# Side-chain requirements of a nanobody against a cupin barrel

The site on this Cupin 2 conserved barrel domain-containing protein, from Actinomycetota, poses a mixed chemical problem: its strands and loops present hydrophobic side chains, arginines and polar groups, all of which a binder must accommodate. Structures and binding effects here are computed, not measured.

Target: MADLASLIEIQQESTVSRVVMREDGLRVVLFGFDKDQALSEHTAAMPVTIQVLEGKLRVGGEGREVELVPGGVVYLSARLPHTVYAVEPSKMLLSMFDNRG

Starting nanobody: QWQLVESGGGLVQAGGSLRLSCTASGRTIGDYNTGWYRQTAGNEREWVAYIIDIGPIGYADSVKGRFTISRDNAKNTVYLQMNSLKPEDTAVYYCAATNAEEVPLKRAASWDSWGQGTPVTVSS

This is the structural model for those sequences.
Amino acid sequence: MADLASLIEIQQESTVSRVVMREDGLRVVLFGFDKDQALSEHTAAMPVTIQVLEGKLRVGGEGREVELVPGGVVYLSARLPHTVYAVEPSKMLLSMFDNRG
Amino acid sequence: QWQLVESGGGLVQAGGSLRLSCTASGRTIGDYNTGWYRQTAGNEREWVAYIIDIGPIGYADSVKGRFTISRDNAKNTVYLQMNSLKPEDTAVYYCAATNAEEVPLKRAASWDSWGQGTPVTVSS
């Protein structure tokens, strides 16, 4: 994948998800958030990383909040409750690691 | 092919609680993005909540803090726990699912499988 950001477009007042990779041990999903879109507190069954391709996100968890911009990464262990909030229109890359091989 | 069946609706007084269930048959619900919508007579279906197959969750502003979506893969069921119910929550509630690769998650047109609905009435 040479240009992940081009694979998803931000839609007005919307959150869009797009699966871009399904491999052994790895699933990669793009999210497109308009400003103020959010993912409410949730967990993932497997460990994940969150990276920002465009824009700015706030990632919350463990009573803390991290502001994430392009170049930053957050690791979230399996079943760790977390939130995501789009400060501005944003494209998020989520990688989920399935440790069964 | 496969079916989504909602249950748990009914009549409840304002301030009360209900738990809606959406049970799938024929396929594994955990492989799908699942959402709840509600509809009043003469209006379009209104998005309430979604849960994505890998875990992310969203809620409409009108229900945040009162409603909780969850999934039990062993029972092949997605739940909507509705607390602090208000008369304006009165509607028919629908479960919806899709495994499409790209999903505008709040748009009703994004979801290609729907249950028949379960009515909820909240009296004052």

Numbering is sequential along each chain, and all mutations are in the binder. Each variant is built on and compared with the baseline, the best design so far.

## 1. E to L at position 102

In CDR3, E102 rests against target V16 and R18. Predicted binding under this mutation is severely impaired. The complex cannot be modelled reliably, so whether leucine fits poorly or a polar interaction is lost remains open.

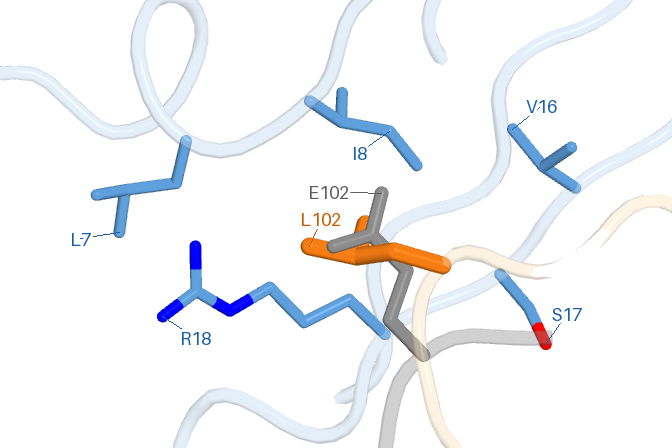
E to L at position 102 near target V16 and R18, with the old side chain gray, the new orange and target residues blue. These views use one predicted model apiece and draw its polar contacts as dashes; the text counts only contacts that most of the models share.

## 2. I to V at position 57

In CDR2, I57 pairs its backbone with that of target S40 and contacts target H42. This variant's computed binding is weaker than the baseline's. Its placement is uncertain, but the shorter side chain may cover the histidine less well.

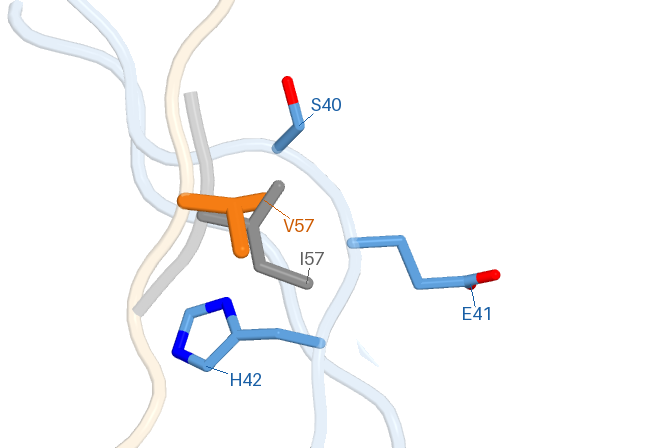
I to V at position 57, beside target S40 and H42.

## 3. P to T at position 56 and V to L at position 103

P56 in CDR2 sits among target F31, L39 and H42, while V103 in CDR3 pairs backbones with target S17. Where both mutations are made, predicted affinity drops sharply. No dependable structure emerges, and neither mutation can be blamed alone.

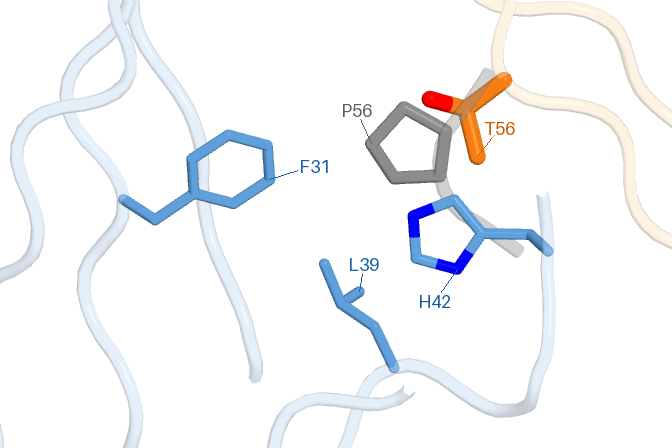
P to T at position 56, with target F31, L39 and H42.

## 4. E to W at position 102

Tryptophan replaces the glutamate lying against target V16 and R18. Against the baseline, this variant loses heavily on predicted affinity. Its binding geometry is unresolved, though the indole may be too bulky beside the target strand.

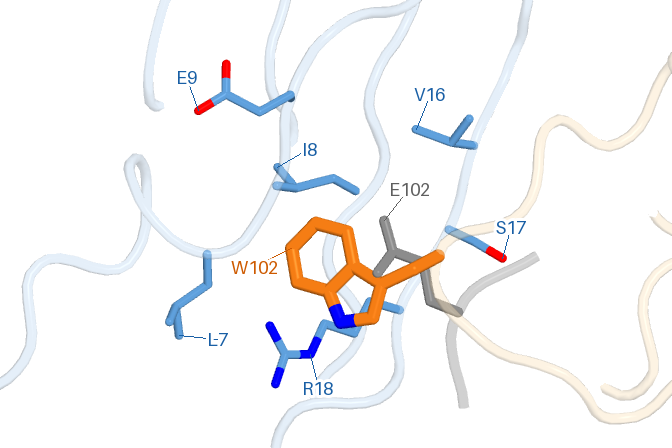
E to W at position 102, near target I8, V16 and R18.

## 5. R to Y at position 107

R107 in CDR3 hydrogen-bonds to target Q11. Predicted affinity for the tyrosine variant goes down. Losing that bond could matter in this background, but there is no trustworthy structure to check.

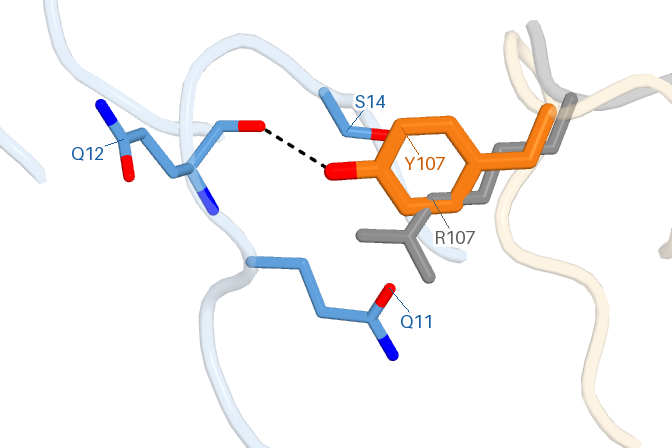
R to Y at position 107, near target Q11, Q12 and S14.

## 6. K to N at position 106

K106 in CDR3 only grazes target E13, T15 and Q37. The model indicates that asparagine strengthens the interface, and this variant becomes the baseline. N106 hydrogen-bonds to the backbone of target E13 and contacts target S14, suggesting that a short amide suits this loop better than flexible lysine. Nearby, binder E102 trades contact with target R18 for target I8.

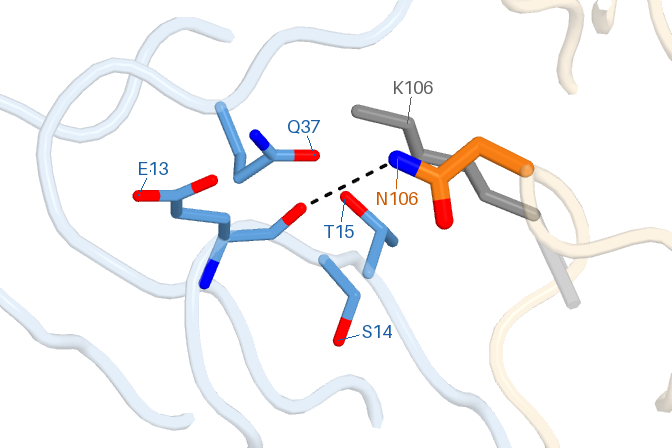
K to N at position 106, with target E13, S14 and T15.

## 7. G to T at position 55

G55 in CDR2 lightly brushes target H42 and T43. Modelled binding under this mutation is greatly impaired. No reliable pose results, but the loop may need a backbone shape that glycine adopts more easily than branched threonine.

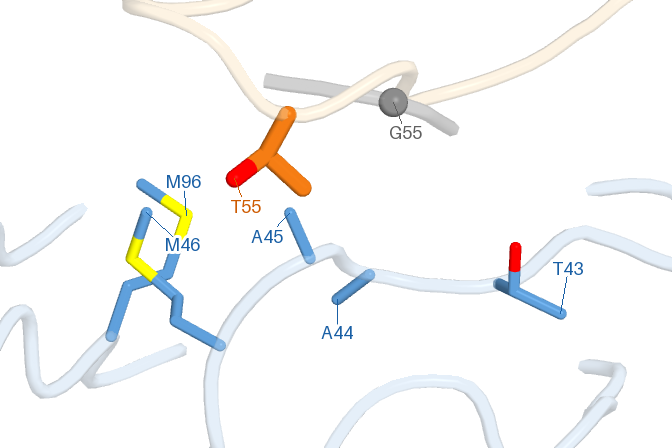
G to T at position 55, near target T43, A44 and M96.

## 8. N to G at position 106

N106 engages the backbone of target E13 and lies against target S14. The glycine variant's expected binding is weaker than the baseline's. Both contacts disappear, leaving a faint touch on target T15. Although contacts elsewhere rearrange, this suggests that asparagine contributes more than the removal of lysine.

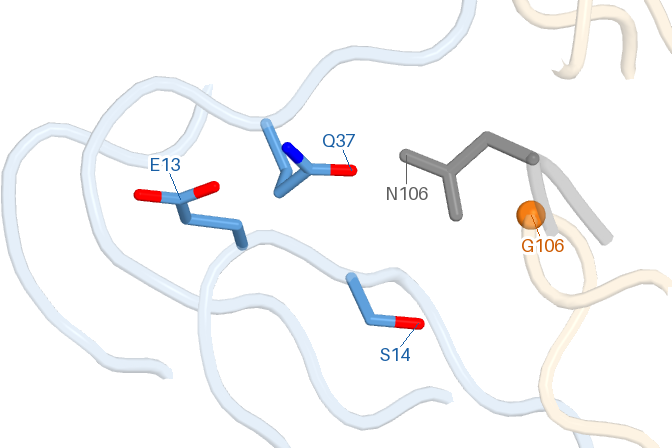
N to G at position 106, with target E13, S14 and Q37.

## 9. E to Q at position 101 and E to V at position 102

In CDR3, E101 contacts target V19 and bonds to its backbone. E102 touches target I8 and V16 and hydrogen-bonds with target E9, Q11 and S17. Where both mutations are made, predicted affinity is preserved, and the baseline stays.

Q101 keeps the interactions with target V19 and adds backbone pairing, V102 meets target R18, and binder D53 gains salt bridges to target R22 and R27. Neither glutamate's charge seems essential here. Compact valine may fit where leucine and tryptophan do not, although Q101 and N106 confound the comparison.

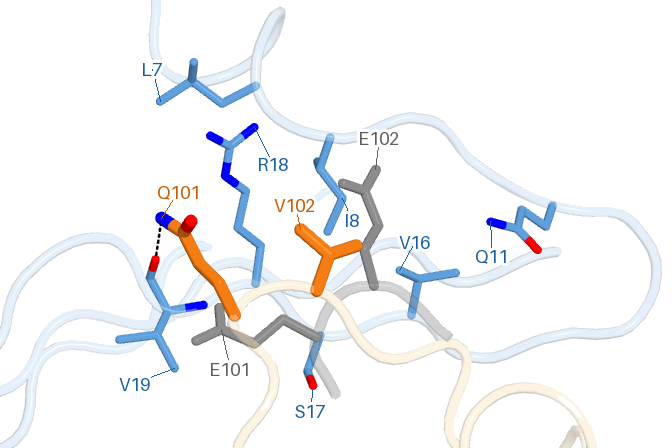
E to Q at position 101 and E to V at position 102, along target V16 to V19.

## 10. P to N at position 104 and L to H at position 105

In CDR3, P104 leans on target V16, while L105 scarcely reaches target T15. This variant wins by a wide margin on predicted affinity and becomes the baseline.

N104 retains contact with target V16 and hydrogen-bonds to target Q11 and S14. H105 pairs backbones with target T15 and bonds to target S17, while binder E101 gains a salt bridge to target R22. Polar side chains probably satisfy this serine- and glutamine-bearing stretch better than hydrocarbon does, but the two mutations' effects cannot be separated.

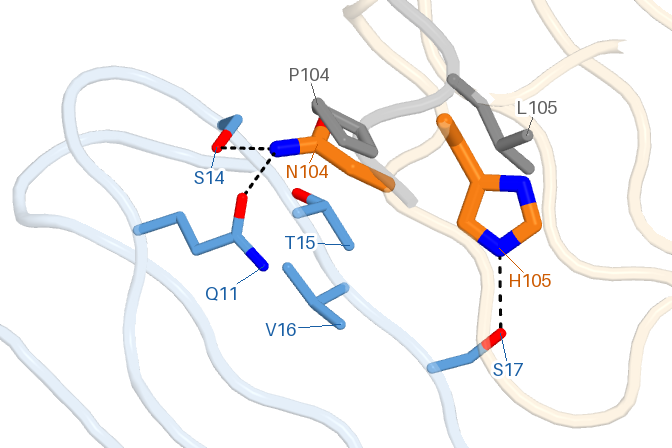
P to N at position 104 and L to H at position 105, with target Q11 and S14 to S17.

## 11. W to Y at position 111

W111 in CDR3 makes no persistent target contact. Predicted affinity for the tyrosine variant goes up, and the mutation is carried forward. Y111 also stays clear of the target, so contacts do not explain the gain.

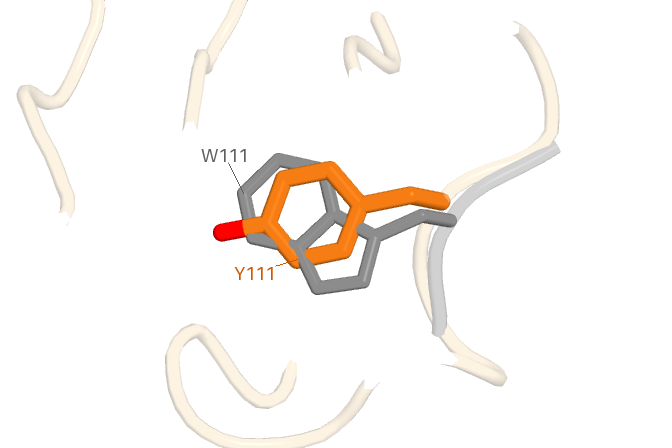
W to Y at position 111, with no target residue close enough to draw.

## 12. I to T at position 57 and R to S at position 107

I57 contacts target S40 and H42, and R107 now bonds to the backbone of target Q12. The model indicates that the pair weakens the interface. T57 keeps backbone pairing with target S40 but loses target H42, and S107 has no lasting partner. Either loss could be responsible, and the first is consistent with variant 2.

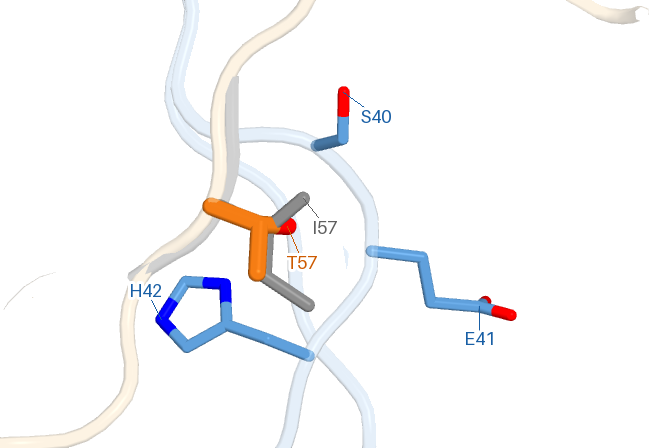
I to T at position 57, beside target S40 and H42.

## 13. V to A at position 103

V103 pairs its backbone with that of target S17. Predicted binding under this mutation is preserved, and the baseline is unchanged. A103 makes the same bond, implying that the main chain does most of the work here.

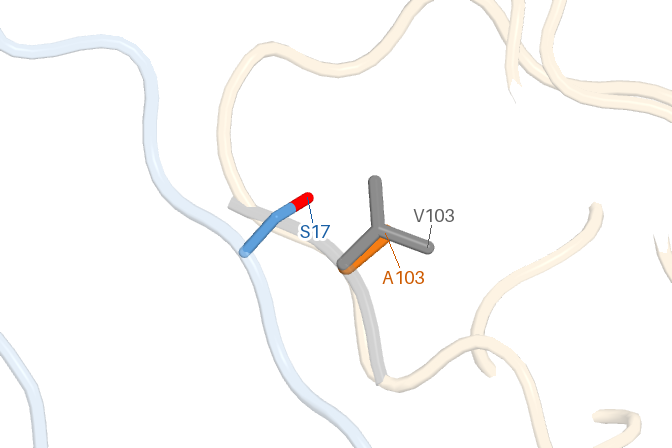
V to A at position 103, beside target S17.

## 14. R to K at position 107

R107 hydrogen-bonds to the backbone of target Q12. The lysine variant's computed binding is on par with the baseline's, and arginine stays. K107 merely skims target S14, so the bond appears dispensable or is offset by new contacts, such as binder Y50 with target T15.

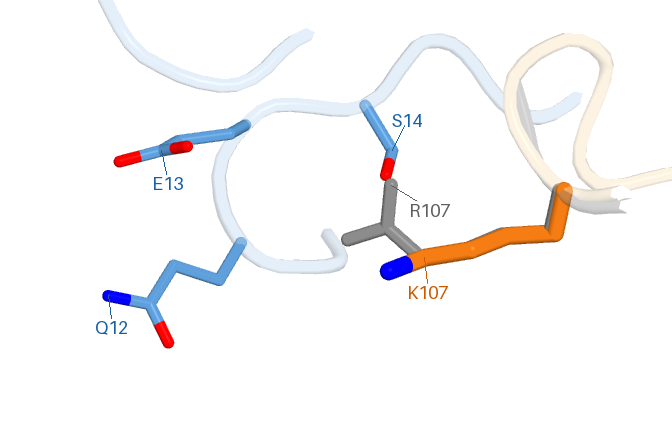
R to K at position 107, near target Q12, E13 and S14.

## 15. G to T at position 55

In the current baseline, G55 still makes only glancing contact with target H42 and T43. Where threonine is introduced, predicted affinity falls, though less steeply than in variant 7. T55 meets target T43 and A44, but binder I54 loses target F31. The added side chain may shift CDR2 on its hydrophobic patch.

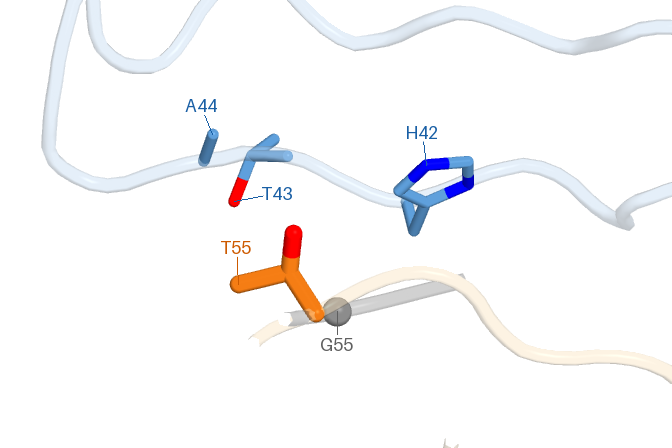
G to T at position 55, with target H42, T43 and A44.

## 16. R to Y at position 107

R107 bonds to the backbone of target Q12, whereas its starting partner is target Q11. Against the baseline, this variant ties on predicted affinity and is not retained. Y107 keeps the backbone bond and contacts target S14. The contrast with variant 5 suggests that the remodelled CDR3 makes this position more tolerant.

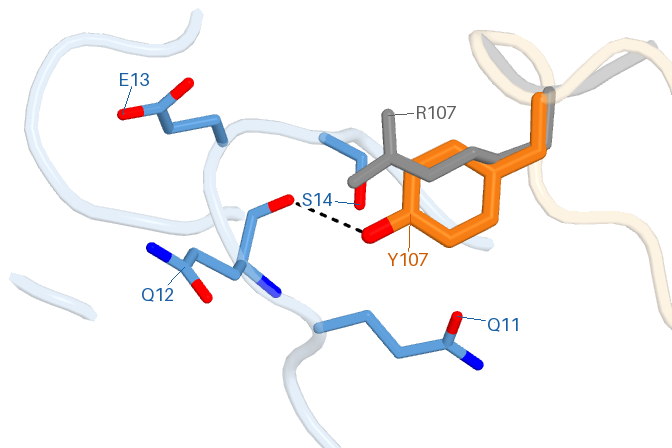
R to Y at position 107, near target Q11 to S14.

## The preferred design and its interface

The best design is variant 11, which carries N104, H105, N106 and Y111 and is predicted to bind far better than the start.

Final sequence: QWQLVESGGGLVQAGGSLRLSCTASGRTIGDYNTGWYRQTAGNEREWVAYIIDIGPIGYADSVKGRFTISRDNAKNTVYLQMNSLKPEDTAVYYCAATNAEEVNHNRAASYDSWGQGTPVTVSS

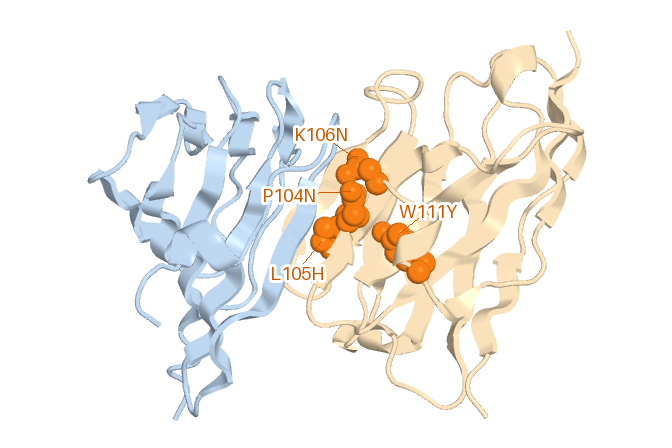
The final complex, with the target pale blue, the binder pale orange and side chains that differ from the start as orange spheres.

The predictions favor a largely hydrophobic CDR2. Binder Y50, I52, I54 and P56 cover the patch formed by target V29, F31, L39 and M96, while acidic D53 pairs with target R27. Most of these roles are read from the structure alone. The variants support glycine at position 55 and isoleucine at position 57, against target H42.

In CDR3, they favor backbone pairing from positions 101, 103 and 105 to target V19, S17 and T15, supported by hydrogen-bonding side chains: N104 with H105, and N106. Position 103 accepts alanine, position 107 accepts lysine or tyrosine in the final background, and tyrosine outranks tryptophan at the noncontacting position 111. The predictions argue against leucine or tryptophan at position 102, threonine at 55, a shorter side chain at 57, and glycine or lysine at 106.